# Interface edits in a nanobody designed against a DUF4176 protein

The target was a bacterial DUF4176 domain-containing protein.

Target sequence: MKFLAIGSIVKLKKGEHLLMITSRLPLYNNEGNIGYFEYLACLYPEGFSEKESFFFNHDDIEEILFEGFESSQENDFQKHIEEVLPSIKYPRLTIL

Starting nanobody, numbered sequentially like the target: QVQLQESGGGLVQPGGSLRLSCAASGSTFIIDVMGWYRQAPGKQRELVAAIFDDGSTNYADSVKGRFTISRDNAKNTVYLQMNSLKPEDTAVYYCTALSFILNYLYWGQGTQVTVSS

All structures and outcomes were computational predictions, not experimental measurements.

## Trial 1: F to Y at position 52

Changing F to Y at position 52 was predicted to weaken binding. In the starting sequence, which served as the working design, this CDR2 ring lay against target V84, S87 and I88, at the end of a helix. The variant could not be placed reliably on the target. The added hydroxyl may have been hard to accommodate on this largely nonpolar patch.

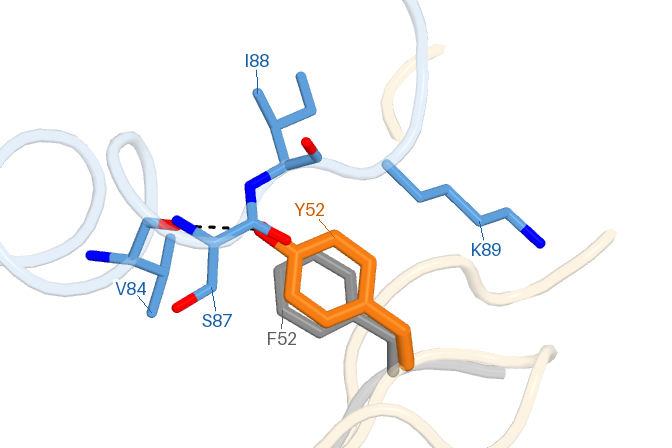
F to Y at position 52 near target V84, S87, I88 and K89, with the old side chain gray, the new one orange and target residues blue. Only one of the repeated predictions is pictured each time, with dashes for its possible hydrogen bonds; the description keeps to bonds found in a majority of the models.

## Trial 2: Y to M at position 104

With Y changed to M at position 104, the modelled interaction got weaker. Y104 in CDR3 had rested on the target's helical residue Q73, whereas the variant had no dependable binding geometry. A flat ring may cover that glutamine better than a flexible chain does.

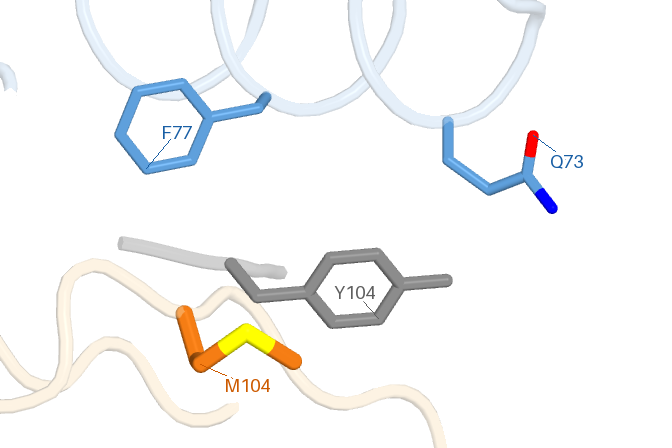
Y to M at position 104, with target Q73 and F77.

## Trial 3: D to G at position 54 and Y to N at position 104

Combining D to G at position 54 with Y to N at position 104 gave a poorer predicted binder. The edits removed the CDR2 carboxylate that formed a salt bridge with target K89 and the ring that touched target Q73. The resulting orientation was uncertain, and either loss could have been responsible.

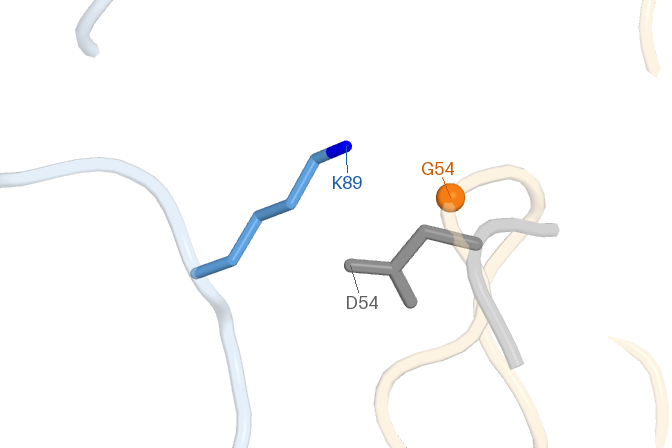
D to G at position 54, with target K89.

## Trial 4: N to A at position 58 and L to I at position 105

After N to A at position 58 and L to I at position 105, the modelled interface deteriorated, and no trustworthy complex emerged. Binder N58 had hydrogen-bonded to target S87 and the backbone of E83, which an alanine side chain cannot do. Binder L105 had leaned on target D76 and H80, where isoleucine's earlier branch might fit differently. The two effects were not separated.

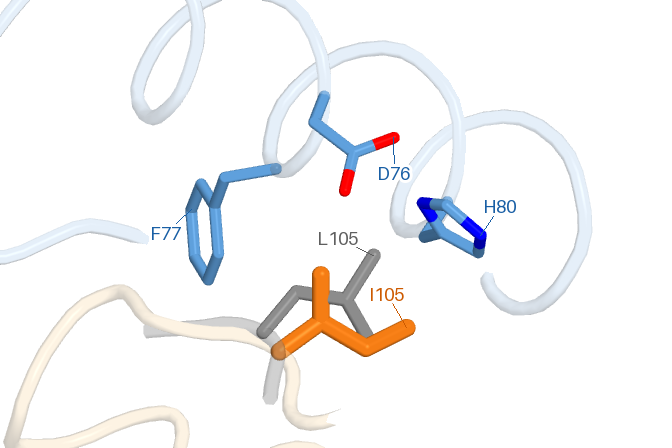
L to I at position 105, with target D76, F77 and H80.

## Trial 5: F to W at position 100

The variant with F to W at position 100 was expected to be a weaker binder. F100 in CDR3 had made hydrophobic contact with the target loop residues L25 and I88. The larger indole may have crowded this space, although the variant's placement was too doubtful to show a clash.

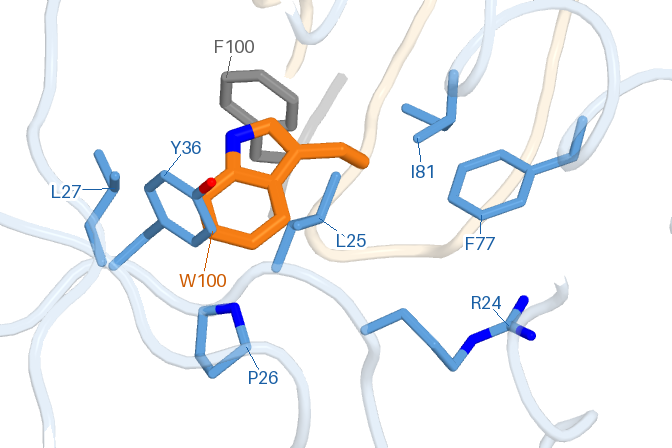
F to W at position 100, laid onto the earlier design's pose near target L25, L27, F77 and I81.

## Trial 6: F to I at position 52 and N to K at position 58

Together, F to I at position 52 and N to K at position 58 were predicted to weaken binding. The first took the ring away from target V84, S87 and I88. The second replaced a short amide bonded to target E83 and S87 with a long, charged chain. The model did not settle convincingly, leaving each edit's share unknown.

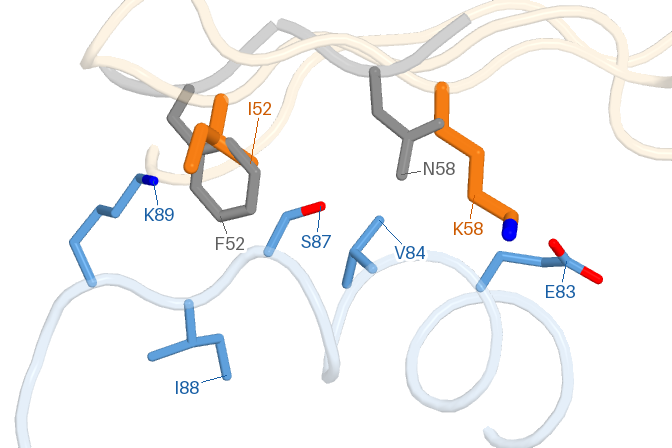
F to I at position 52 and N to K at position 58, with target E83, V84, S87, I88 and K89.

## Trial 7: I to S at position 30

Changing I to S at position 30 produced a poorer predicted binder, with an uncertain position on the target. I30 in CDR1 had no persistent target contact, so the contacts did not explain this result. The starting complex may have been marginal enough for even indirect changes to unsettle it.

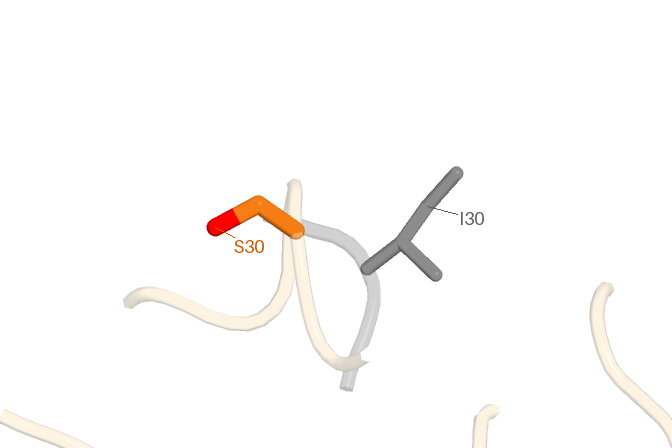
I to S at position 30, with no target residue close enough to be drawn.

## Trial 8: F to M at position 100

The edit F to M at position 100 made the modelled interaction weaker. Methionine kept the hydrophobic character of the ring that had met target L25 and I88, yet no reliable arrangement was found. Nonpolar character alone appeared insufficient, and the flexible, unbranched chain may have fitted poorly.

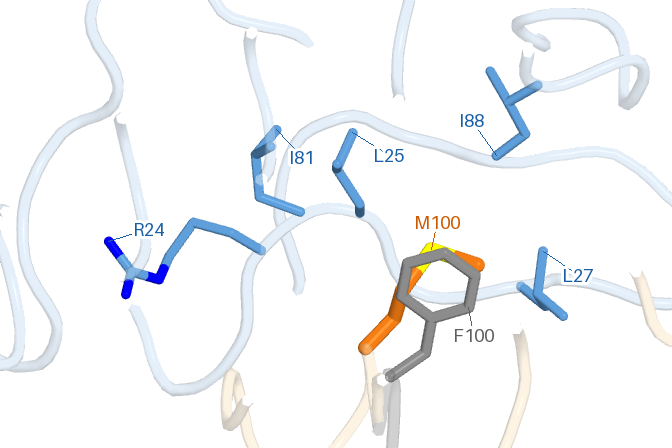
F to M at position 100, with target L25, L27, I81 and I88.

## Trial 9: F to N at position 52

With F to N at position 52, the modelled interface deteriorated and its geometry became doubtful. A small polar amide would probably cover target V84 and I88 less well than the phenyl ring had. None of the edits so far had been kept.

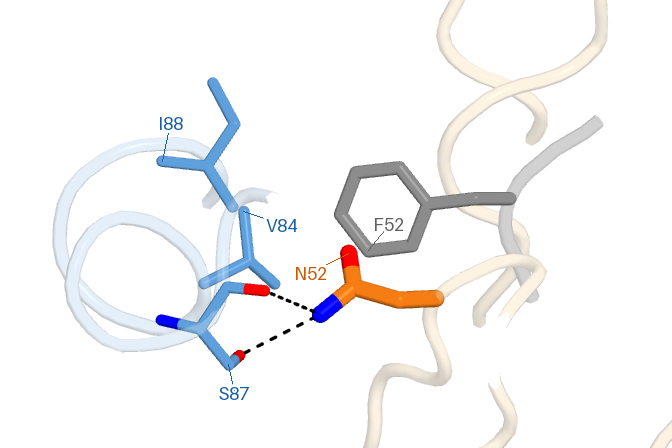
F to N at position 52, with target V84, S87 and I88.

## Trial 10: N to Q at position 103

Changing N to Q at position 103 was predicted to strengthen binding greatly. N103 in CDR3 had packed against target strand residues S23 and R24 and helix residue F77, hydrogen-bonding to S23, R24 and the R24 backbone. Q103 kept that packing and the bonds to R24 but lost the bond to S23.

The gain therefore did not come from additional hydrogen bonding. The extra methylene may have let the amide reach the strand with less strain, though the contacts did not establish this. The Q103 variant became the working design.

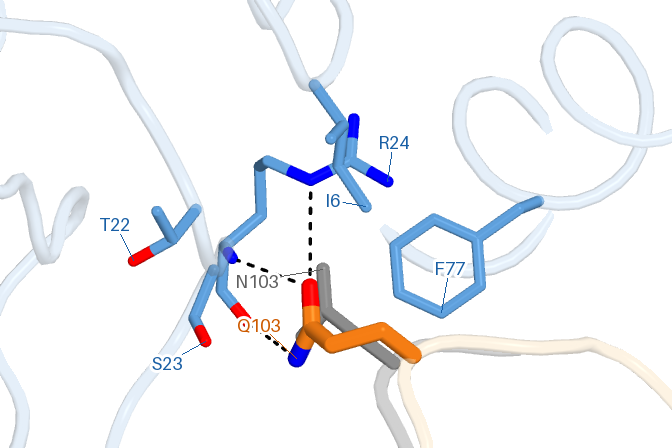
N to Q at position 103, with target I6, T22, S23, R24 and F77.

## Trial 11: F to M at position 52 and D to G at position 54

Pairing F to M at position 52 with D to G at position 54 gave a far poorer predicted binder than the new working design. CDR2 lost both its ring against target V84, S87 and I88 and its charge opposite target K89. No credible complex remained to show which mattered more.

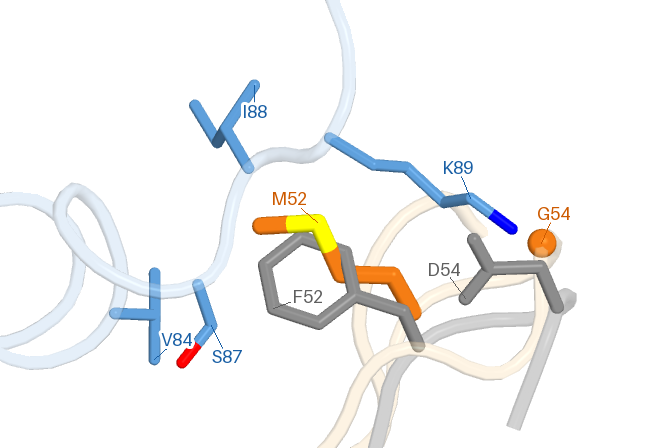
F to M at position 52 and D to G at position 54, with target V84, S87, I88 and K89.

## Trial 12: S to N at position 56 and Y to F at position 104

With S to N at position 56 and Y to F at position 104, predicted binding was essentially unchanged. S56 in CDR2 had only grazed target S87 and K89, whereas N56 hydrogen-bonded to the S87 backbone. Binder F104 met target Q73 as tyrosine had, suggesting that this contact did not need the hydroxyl. Opposing effects could have cancelled, and the pair was not kept.

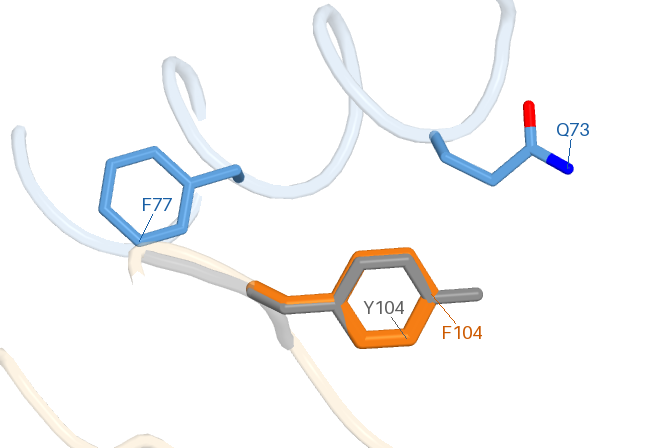
Y to F at position 104, with target Q73 and F77.

## Trial 13: F to L at position 52 and Y to F at position 104

The combination of F to L at position 52 and Y to F at position 104 was expected to be a much weaker binder, and it could not be positioned with confidence. Binder F104 had preserved the contact with target Q73 in the previous trial, so suspicion fell on the loss of the ring beside target V84, S87 and I88.

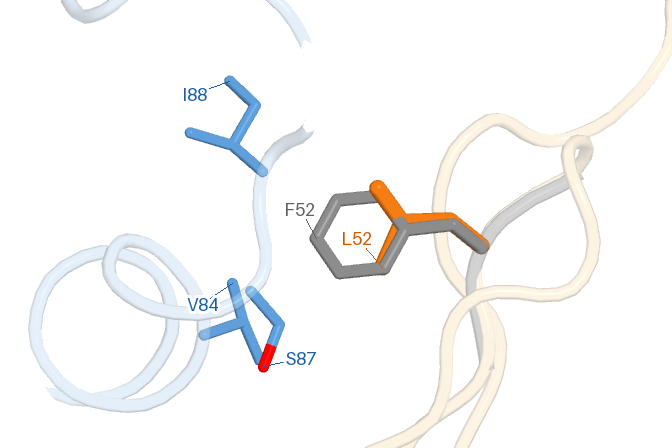
F to L at position 52, laid onto the earlier design's pose near target V84, S87 and I88.

## Trial 14: F to L at position 52

On its own, F to L at position 52 made the modelled interaction much weaker, again without a dependable orientation. This edit was thus sufficient to account for the preceding result. Although hydrophobic, leucine apparently could not reproduce the broad, flat face that phenylalanine presented to target V84, S87 and I88.

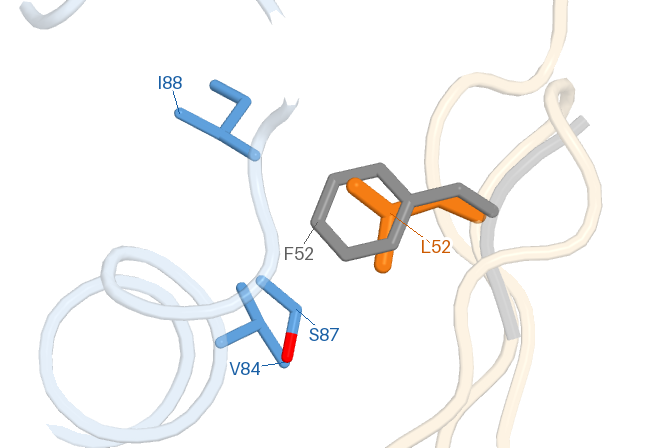
F to L at position 52, with target V84, S87 and I88.

## Trial 15: F to T at position 52

When F was changed to T at position 52, the modelled interface deteriorated sharply and became ill-defined. Threonine is short, branched and partly polar, and probably left much of the target patch around V84 and I88 uncovered.

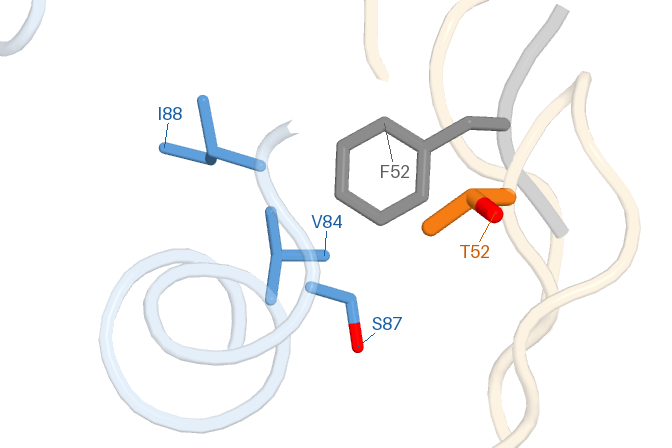
F to T at position 52, with target V84, S87 and I88.

## Trial 16: D to S at position 32 and N to I at position 58

Introducing D to S at position 32 and N to I at position 58 was predicted to weaken binding. Neither residue at CDR1 position 32 touched the target consistently. Binder I58 packed against target V84 and S87 but gave up the hydrogen bonds to S87 and the E83 backbone.

Elsewhere, binder R45 lost its salt bridge with target D76, while binder F100 and Q103 lost contact with target L27 and F77, respectively. Trading polar bonds for packing may have shifted the nanobody, although an indirect effect of S32 could not be excluded.

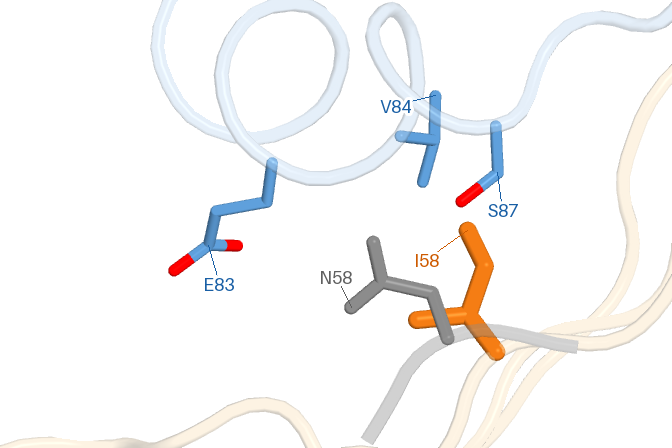
N to I at position 58, with target E83, V84 and S87.

## Trial 17: L to Y at position 105

The edit L to Y at position 105 yielded a much poorer predicted binder. L105 in CDR3 had sat against D76 and H80, a turn apart on the target helix. Tyrosine's long, rigid ring may not have fitted there, but the variant's placement was too uncertain to confirm this.

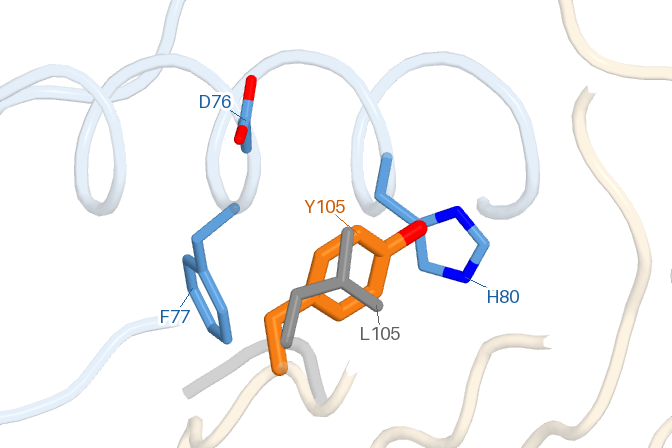
L to Y at position 105, laid onto the earlier design's pose near target D76, F77 and H80.

## Trial 18: F to N at position 52

Changing F to N at position 52, this time with binder Q103 present, made the modelled interaction far weaker. As in trial 9, no reliable complex formed. The edit in CDR3 evidently did not compensate for removing the ring from target V84, S87 and I88.

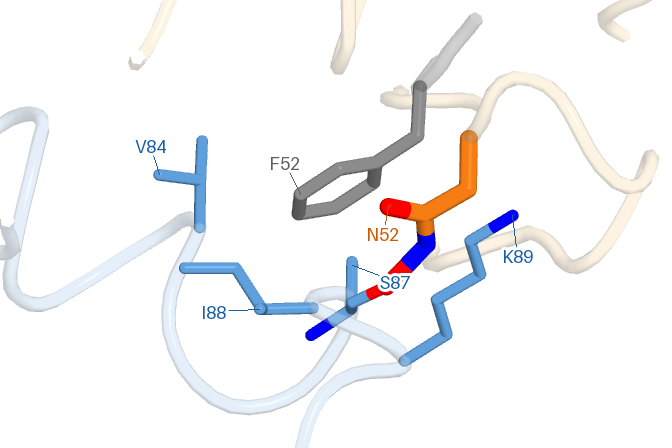
F to N at position 52, with target V84, S87, I88 and K89.

## Trial 19: S to N at position 56 and F to L at position 100

With S to N at position 56 and F to L at position 100, the modelled interface improved, and both edits entered the working design. Binder N56 again hydrogen-bonded to the backbone of target S87, which serine had only brushed. Binder F100 had touched target L25 and L27 in the Q103 design, whereas L100 touched only L25. Meanwhile, binder L98 gained packing against target I81, and binder L105 against target F77.

A compact, branched leucine may have let CDR3 settle closer to the helix in a way that bulky tryptophan and flexible methionine had not, although those were tried in the starting design. Neither new edit was tested alone, so the gain belonged to the pair.

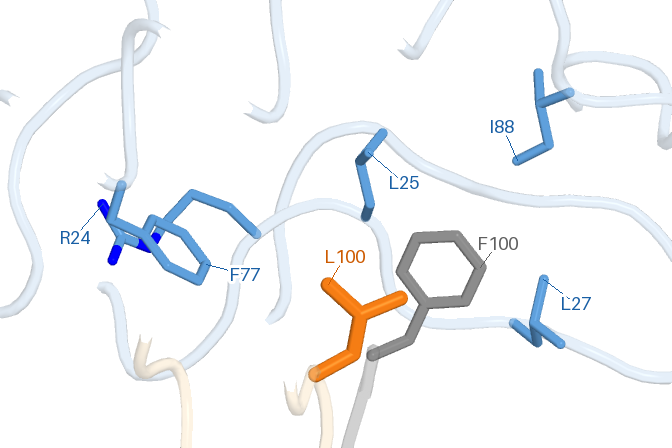
F to L at position 100, with target R24, L25, L27, F77 and I88.

## The final design and the target's preferences

The best design overall carried S to N at position 56, F to L at position 100 and N to Q at position 103. It was expected to be a much stronger binder than the starting nanobody, although its interface was modelled with only moderate confidence.

Final sequence: QVQLQESGGGLVQPGGSLRLSCAASGSTFIIDVMGWYRQAPGKQRELVAAIFDDGNTNYADSVKGRFTISRDNAKNTVYLQMNSLKPEDTAVYYCTALSLILQYLYWGQGTQVTVSS

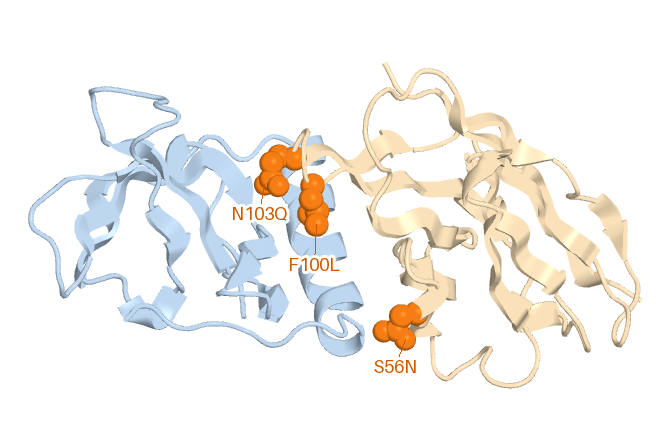
The whole final complex, with the target pale blue, the binder pale orange and the side chains that differ from the start as orange spheres.

In CDR3, the predictions favored glutamine at position 103, bonding to target R24 and packing against I6, S23 and F77. This was the only edit shown to help by itself. They also favored leucines at position 100, against target L25, and position 105, against D76, F77 and H80. A ring at position 104, either tyrosine or phenylalanine, appeared to suit target Q73.

In CDR2, the predictions favored phenylalanine at position 52 over every replacement tried against target V84, S87 and I88. They were also consistent with asparagines at positions 56 and 58 bonding to target S87, and an acid at position 54 facing K89, although these positions were only changed in pairs with others.

Several unedited binder residues completed the hold on the helix. L98 packed against target F77, H80 and I81. In the framework, Y37 hydrogen-bonded to target H80 and E83, L47 lay against E83, and R45 and W107 met D76 through a salt bridge and packing, respectively.

The predictions argued against enlarging the side chains at positions 52, 100 and 105, losing the ring at position 52, using methionine at position 100 or 104, or placing serine at position 30. Overall, they favored closely fitted hydrophobic side chains on the helix and nearby loops, flanked by amides of the right length to reach the target's backbone.